The target is a cupin type-2 domain-containing protein from Acidimicrobiia, possibly a single domain of it: MEARSHHPDRTYPHLAAGPDLTLIDVGPDFWATIDDRPELHTGRLVTSFEMNADWDVWEMHPKGDELILVTEGKVRFRLDDDATVAELVVEAPEYVIVPTGVWHTADAMGPARLVIITWGDGTTHRPR

The starting design is an 86-residue helical minibinder: MSEYVELFASFFDKSDDRQAAIAFKRLKRELDADDAIEVLARLIETNPRIQELARAILEHAERKRDNLSDDERRIVDALRERLRDR

The site spans a short target helix with flanking loops, from Pro28 to Asp36, the strands and loop from Phe49 to Glu59, and His125 and Pro127. All structures here are modeled, so every effect on binding is a prediction rather than a measurement.

Swapped residues always belong to the binder. Each new design is compared with the working design, the best so far. At first this is the starting design, which has no reliable placement on the target.

We begin with Lys14Leu/Arg63Lys, whose predicted affinity is lower. Helix 1 loses a charge and helix 4 keeps one, but the binder still does not dock convincingly, so no contacts explain the drop. We keep the start.

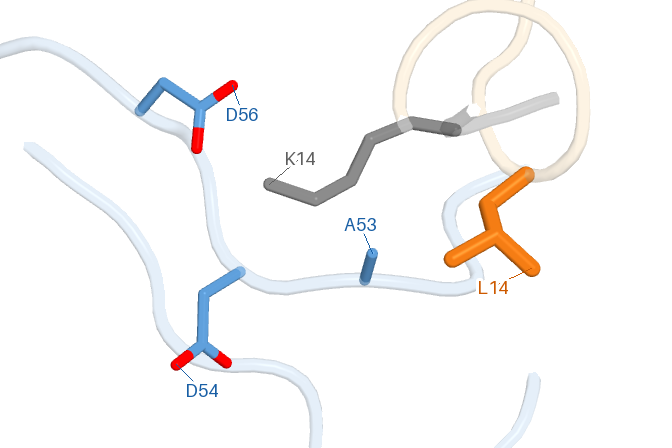
Lys14Leu near target Ala53, Asp54 and Asp56, with the old side chain gray, the new one orange and target residues blue. Throughout, dashed lines are the polar contacts of just the one model drawn; some don't hold up in repeat predictions, and the text doesn't count them.

Lys14His/Ile57His produces weaker modeled binding. Placement remains uncertain with histidines in helices 1 and 4, leaving no interface to interpret. Both swaps are dropped.

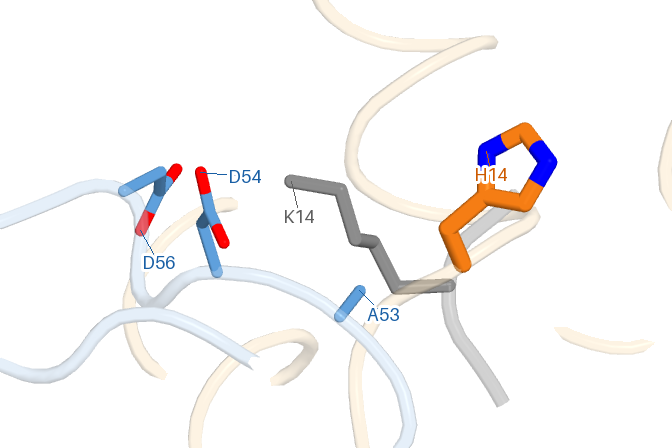
Lys14His near target Ala53, Asp54 and Asp56.

The Phe11Arg/Ala21Gly/Leu53Met variant looks like a better binder in the model. A defined pose now appears. Arg11, in helix 1, forms a salt bridge with target Asp56 and a hydrogen bond to the backbone of Asp54, neither of which a phenylalanine side chain could make. Gly21 grazes target Trp31 and Ala32, while Met53 rests on Pro28. We cannot divide the credit, and all three enter the working design.

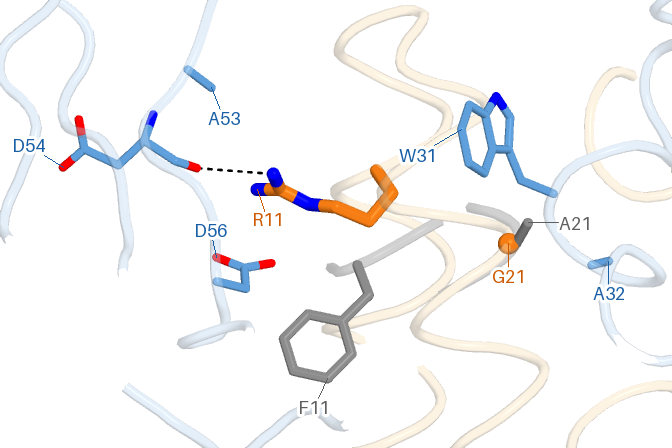
Phe11Arg and Ala21Gly with target Trp31, Ala32, Asp54 and Asp56, the old binder laid onto the new pose.

Should Lys25Met/His60Asp be adopted, the target is expected to be held far more weakly. Lys25, in helix 2, lies against target Ala32 and pairs with Asp35, while His60, in helix 4, leans on Thr33. The swaps remove a positive charge and add a negative one near an acidic loop, which may be why docking becomes uncertain. Neither is kept.

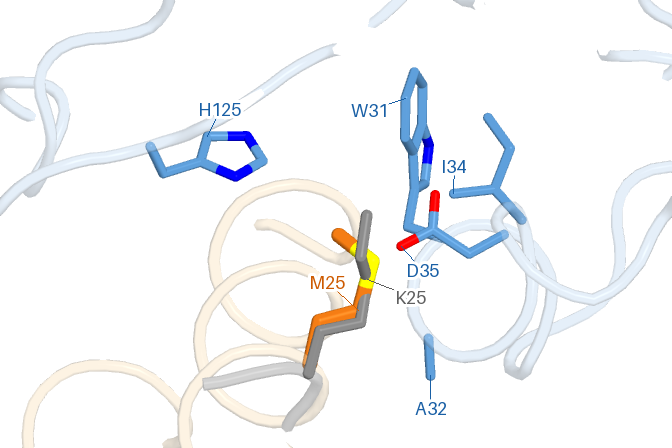
Lys25Met with target Trp31, Ala32, Ile34 and Asp35.

Lys25Ala alone compromises predicted affinity. The pose again dissolves, and this time we can point to position 25. Alanine, like methionine, cannot pair with target Asp35, suggesting that the charge matters. Lysine stays.

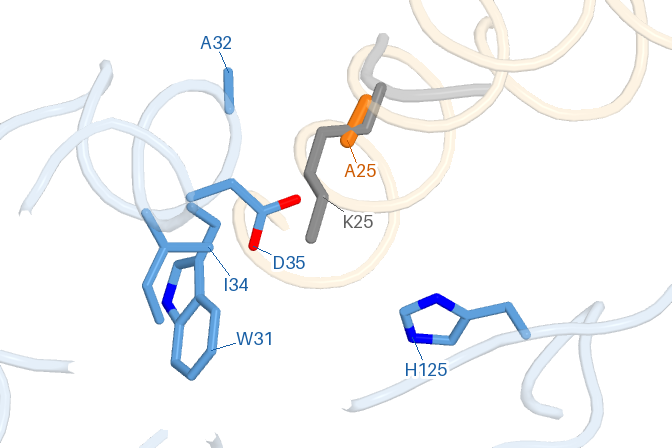
Lys25Ala with target Trp31, Ala32, Ile34 and Asp35.

Carrying Asp17Tyr/Arg18His/Phe24Leu, the binder is predicted to be weaker. In helix 2, Asp17 only brushes target Trp31 and Phe24 covers Ala32, but Arg18 lies against Trp31, Phe49 and Trp55 and pairs with Glu59. Histidine is shorter and mostly neutral, making it the likeliest, though unproven, cause of the lost pose. We discard the set.

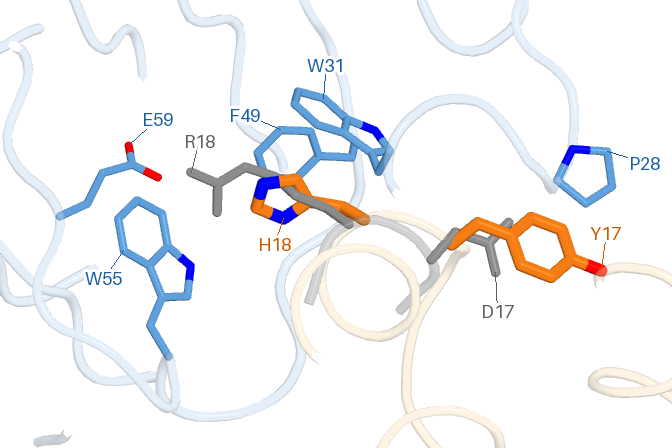
Arg18His and Asp17Tyr with target Trp31, Phe49, Trp55 and Glu59.

For Met53Gly/His60Arg, computed affinity is far lower. Methionine's contact with target Pro28 and histidine's with Thr33 give way to uncertain docking. Glycine may loosen helix 4, or arginine may fit poorly despite the nearby acids. Neither goes forward.

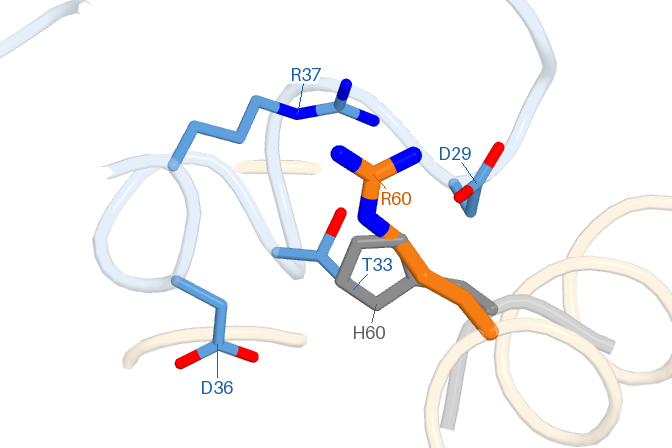
His60Arg with target Asp29, Thr33, Asp36 and Arg37, the variant laid onto the earlier design's pose.

Asp17Ala/Lys25Arg yields tighter predicted binding. Ala17 skims target Trp31, as aspartate did. Arg25 retains the Ala32 contact and Asp35 salt bridge, reaches Ile34, and hydrogen-bonds to the Trp31 backbone. Its broad guanidinium group plausibly helps, though removing an acid may too. Binder Arg18 slips off Trp55 and Met53 off Pro28, yet the pair joins the working design.

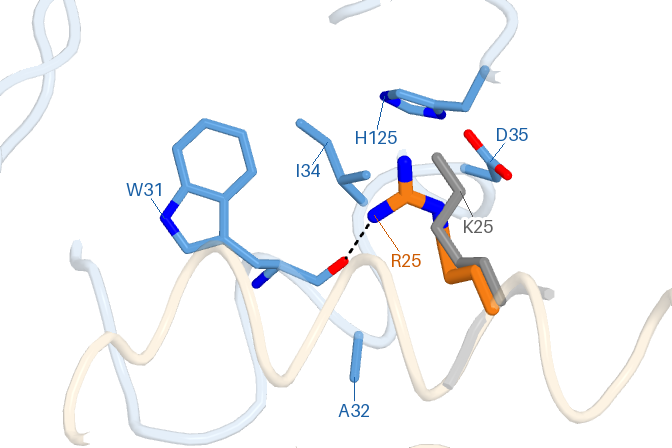
Lys25Arg with target Trp31, Ala32, Ile34 and Asp35.

The Ala9Ile/Gln19Met/Lys64Arg variant is modeled as a better binder. Position 9 makes no lasting contact either way. Where Gln19 touched target Trp55, the more hydrophobic Met19 extends across Asp56 and Val57 as well. Lys64 bonded to the backbone of target Asp36, whereas Arg64 packs against that residue and pairs with its charge. Binder Ser15 also gains a hydrogen bond to Asp56. Any of these could contribute, and we keep all three swaps.

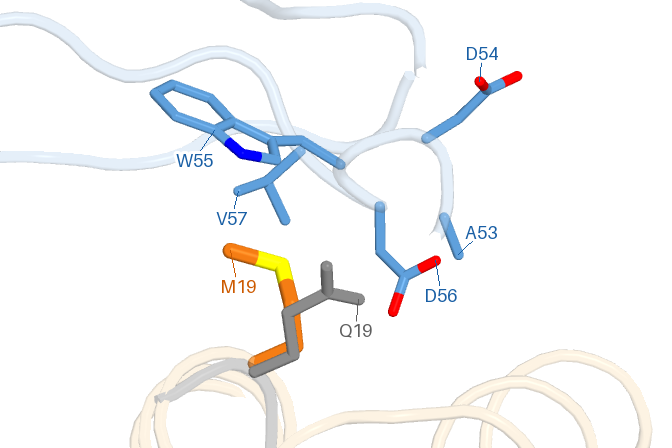
Gln19Met with target Trp55, Asp56 and Val57.

With Ile22Tyr/His60Ser, the target is expected to be held much more loosely. Tyr22 meets target Val57 and His125 just as isoleucine does. Ser60, however, only grazes Asp29, giving up histidine's packing on Thr33 and Asp36 and its hydrogen bond to the latter. Binder Ser15 also leaves Asp56, and Ile57 leaves Ala32. The contacts implicate serine without clearing tyrosine, and both are set aside.

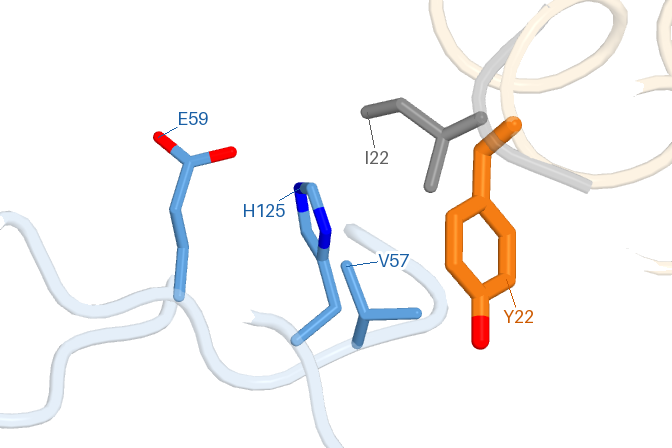
Ile22Tyr with target Val57, Glu59 and His125.

Ala23Leu greatly boosts predicted affinity. Alanine at this helix 2 position has no lasting contact, whereas leucine reaches target Asp56. Binder Ser15 loses its bond to that aspartate and Arg25 loses Ile34. The added packing may help, and leucine might also steady the binder, but the contacts hardly explain so large a gain. Leu23 enters the working design.

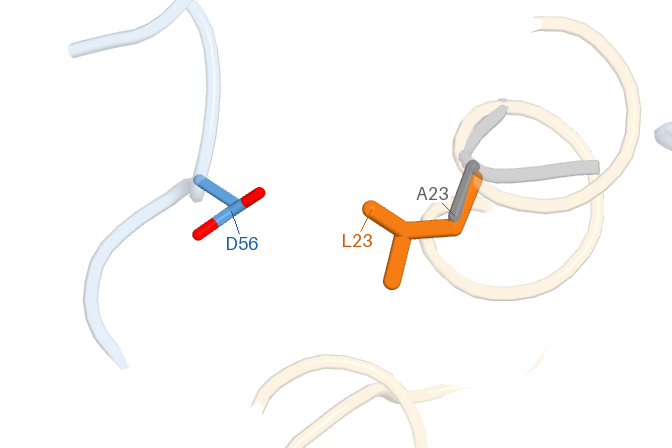
Ala23Leu with target Asp56.

Carrying Asp16Glu/Arg18Gln, the binder is probably far weaker, according to the model. Asp16, in a loop, only brushes target Glu50 and Met51. Arg18 sits against Trp31, Phe49 and once more Trp55, paired with Glu59. Glutamine offers neither that salt bridge nor a cation for the aromatic rings. As with histidine, the pose is lost, which points to position 18 without isolating it. We keep neither swap.

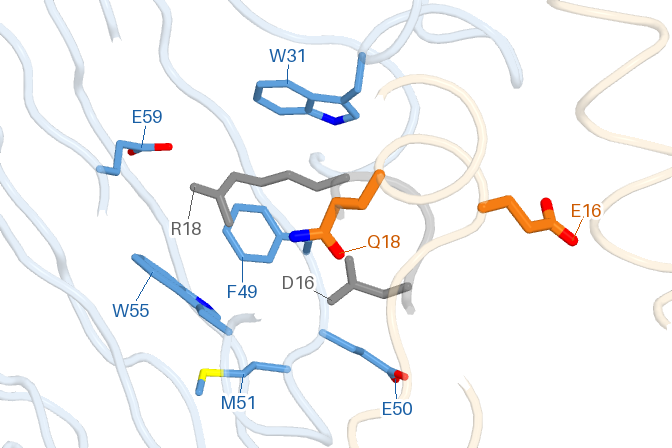
Arg18Gln and Asp16Glu with target Trp31, Phe49, Glu50, Met51, Trp55 and Glu59, the variant laid onto the earlier design's pose.

For Asp13Asn/Ser15Ala/Ala56Gly, predicted affinity is about the same. Positions 13 and 15 have no stable contact before or after. Binder Ala56, in helix 4, sits against target Pro28 and Asp29, while glycine just skims Asp29, so the methyl group seems dispensable. The working design stands.

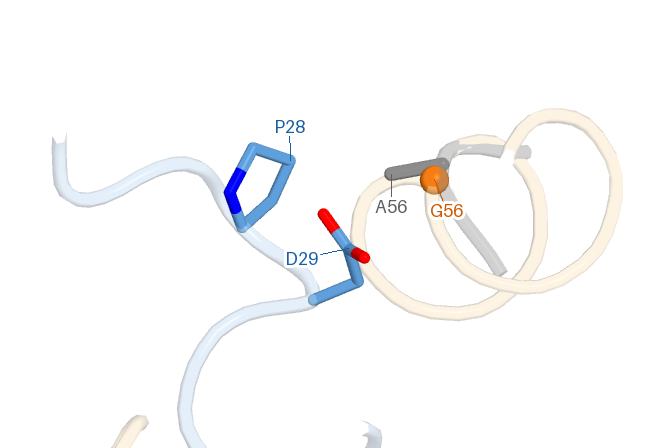
Ala56Gly with target Pro28 and Asp29.

Ala56Met gives weaker computed binding. Methionine touches target Pro28 and Asp29 as alanine does, so the contacts alone offer no explanation. Since glycine appears tolerated, space here may be tight. Alanine stays.

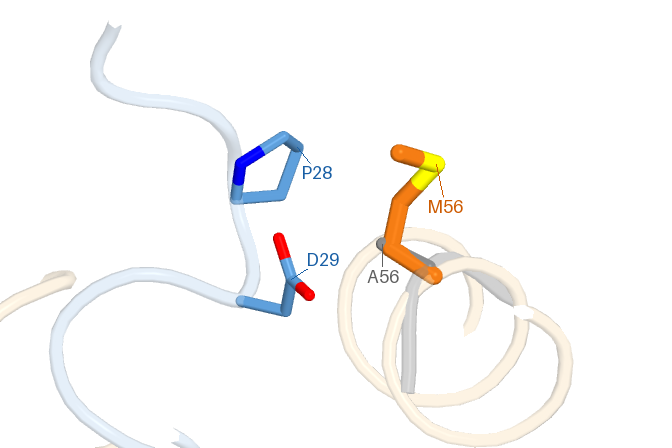
Ala56Met with target Pro28 and Asp29.

The Ala56Gly/Ile57Val/Asp66Gly variant looks neither better nor worse in the model. Gly56 again only skims target Asp29. Val57 trades isoleucine's packing on Ala32 for light touches on Asp29, Ala32 and Thr33, and position 66 stays clear of the target. Binder Met53 settles onto Pro28 and Ala32, perhaps compensating, while Arg26 leaves Pro127. We carry none forward.

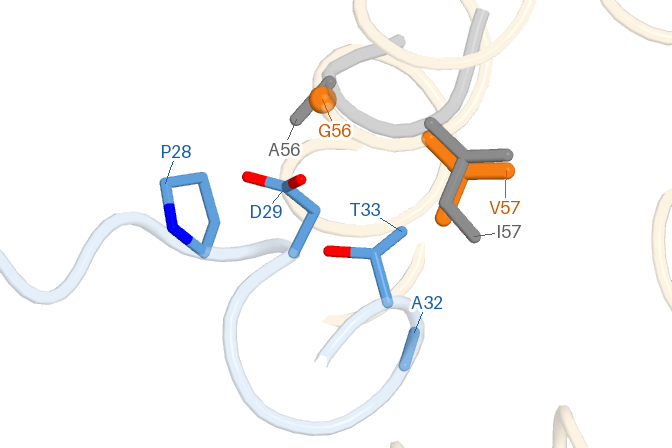
Ile57Val and Ala56Gly with target Pro28, Asp29, Ala32 and Thr33.

With Leu31Ala, the target is predicted to be held far more weakly. Neither side chain at this loop position makes a lasting target contact, and binder Arg25 even regains Ile34. The interface does not explain the loss, so leucine may instead support the binder's own fold. Leucine is retained.

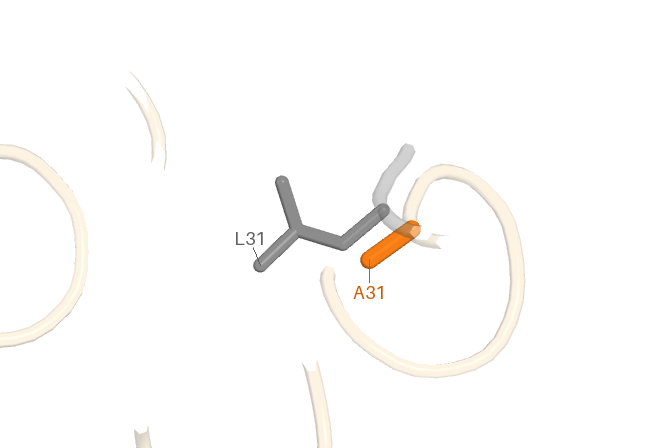
Leu31Ala, with no target residue close enough to be drawn.

The best design overall, predicted to bind far better than the start and with a well-defined interface, carries Ala9Ile/Phe11Arg/Asp17Ala/Gln19Met/Ala21Gly/Ala23Leu/Lys25Arg/Leu53Met/Lys64Arg: MSEYVELFISRFDKSDARMAGILFRRLKRELDADDAIEVLARLIETNPRIQEMARAILEHAERRRDNLSDDERRIVDALRERLRDR

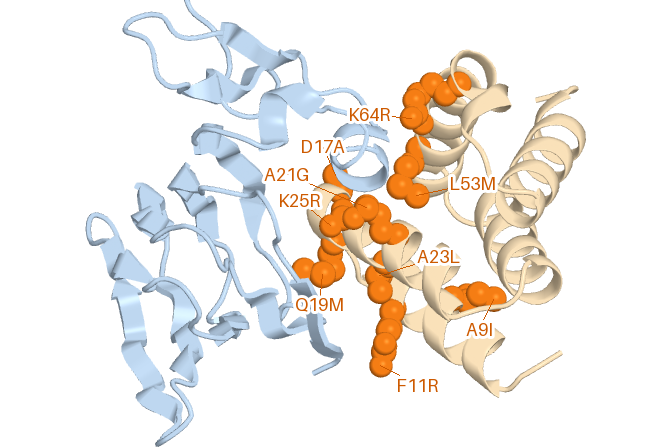
The final complex, target pale blue and binder pale orange, with side chains that differ from the start as orange spheres.

For this target, the predictions favor arginines that meet its acids: binder Arg11 and Arg26 at Asp56, Arg25 at Asp35, Arg64 at Asp36, and Arg18 at Glu59 beside the aromatic rings. Between them, they favor hydrophobic packing, with binder Met19, Ile22 and Leu23 along the target's Trp55 to Val57 stretch, and Phe24 and Ile57 at Ala32. Binder position 60 fares best as histidine, against target Thr33 and Asp36, and position 56 as a small residue near Pro28 and Asp29. Several of these preferences rest on grouped swaps or on contacts alone.

The predictions argue against removing the charge at binder position 18 or 25, replacing His60, enlarging Ala56, or trimming Leu31, even though it lies outside the interface.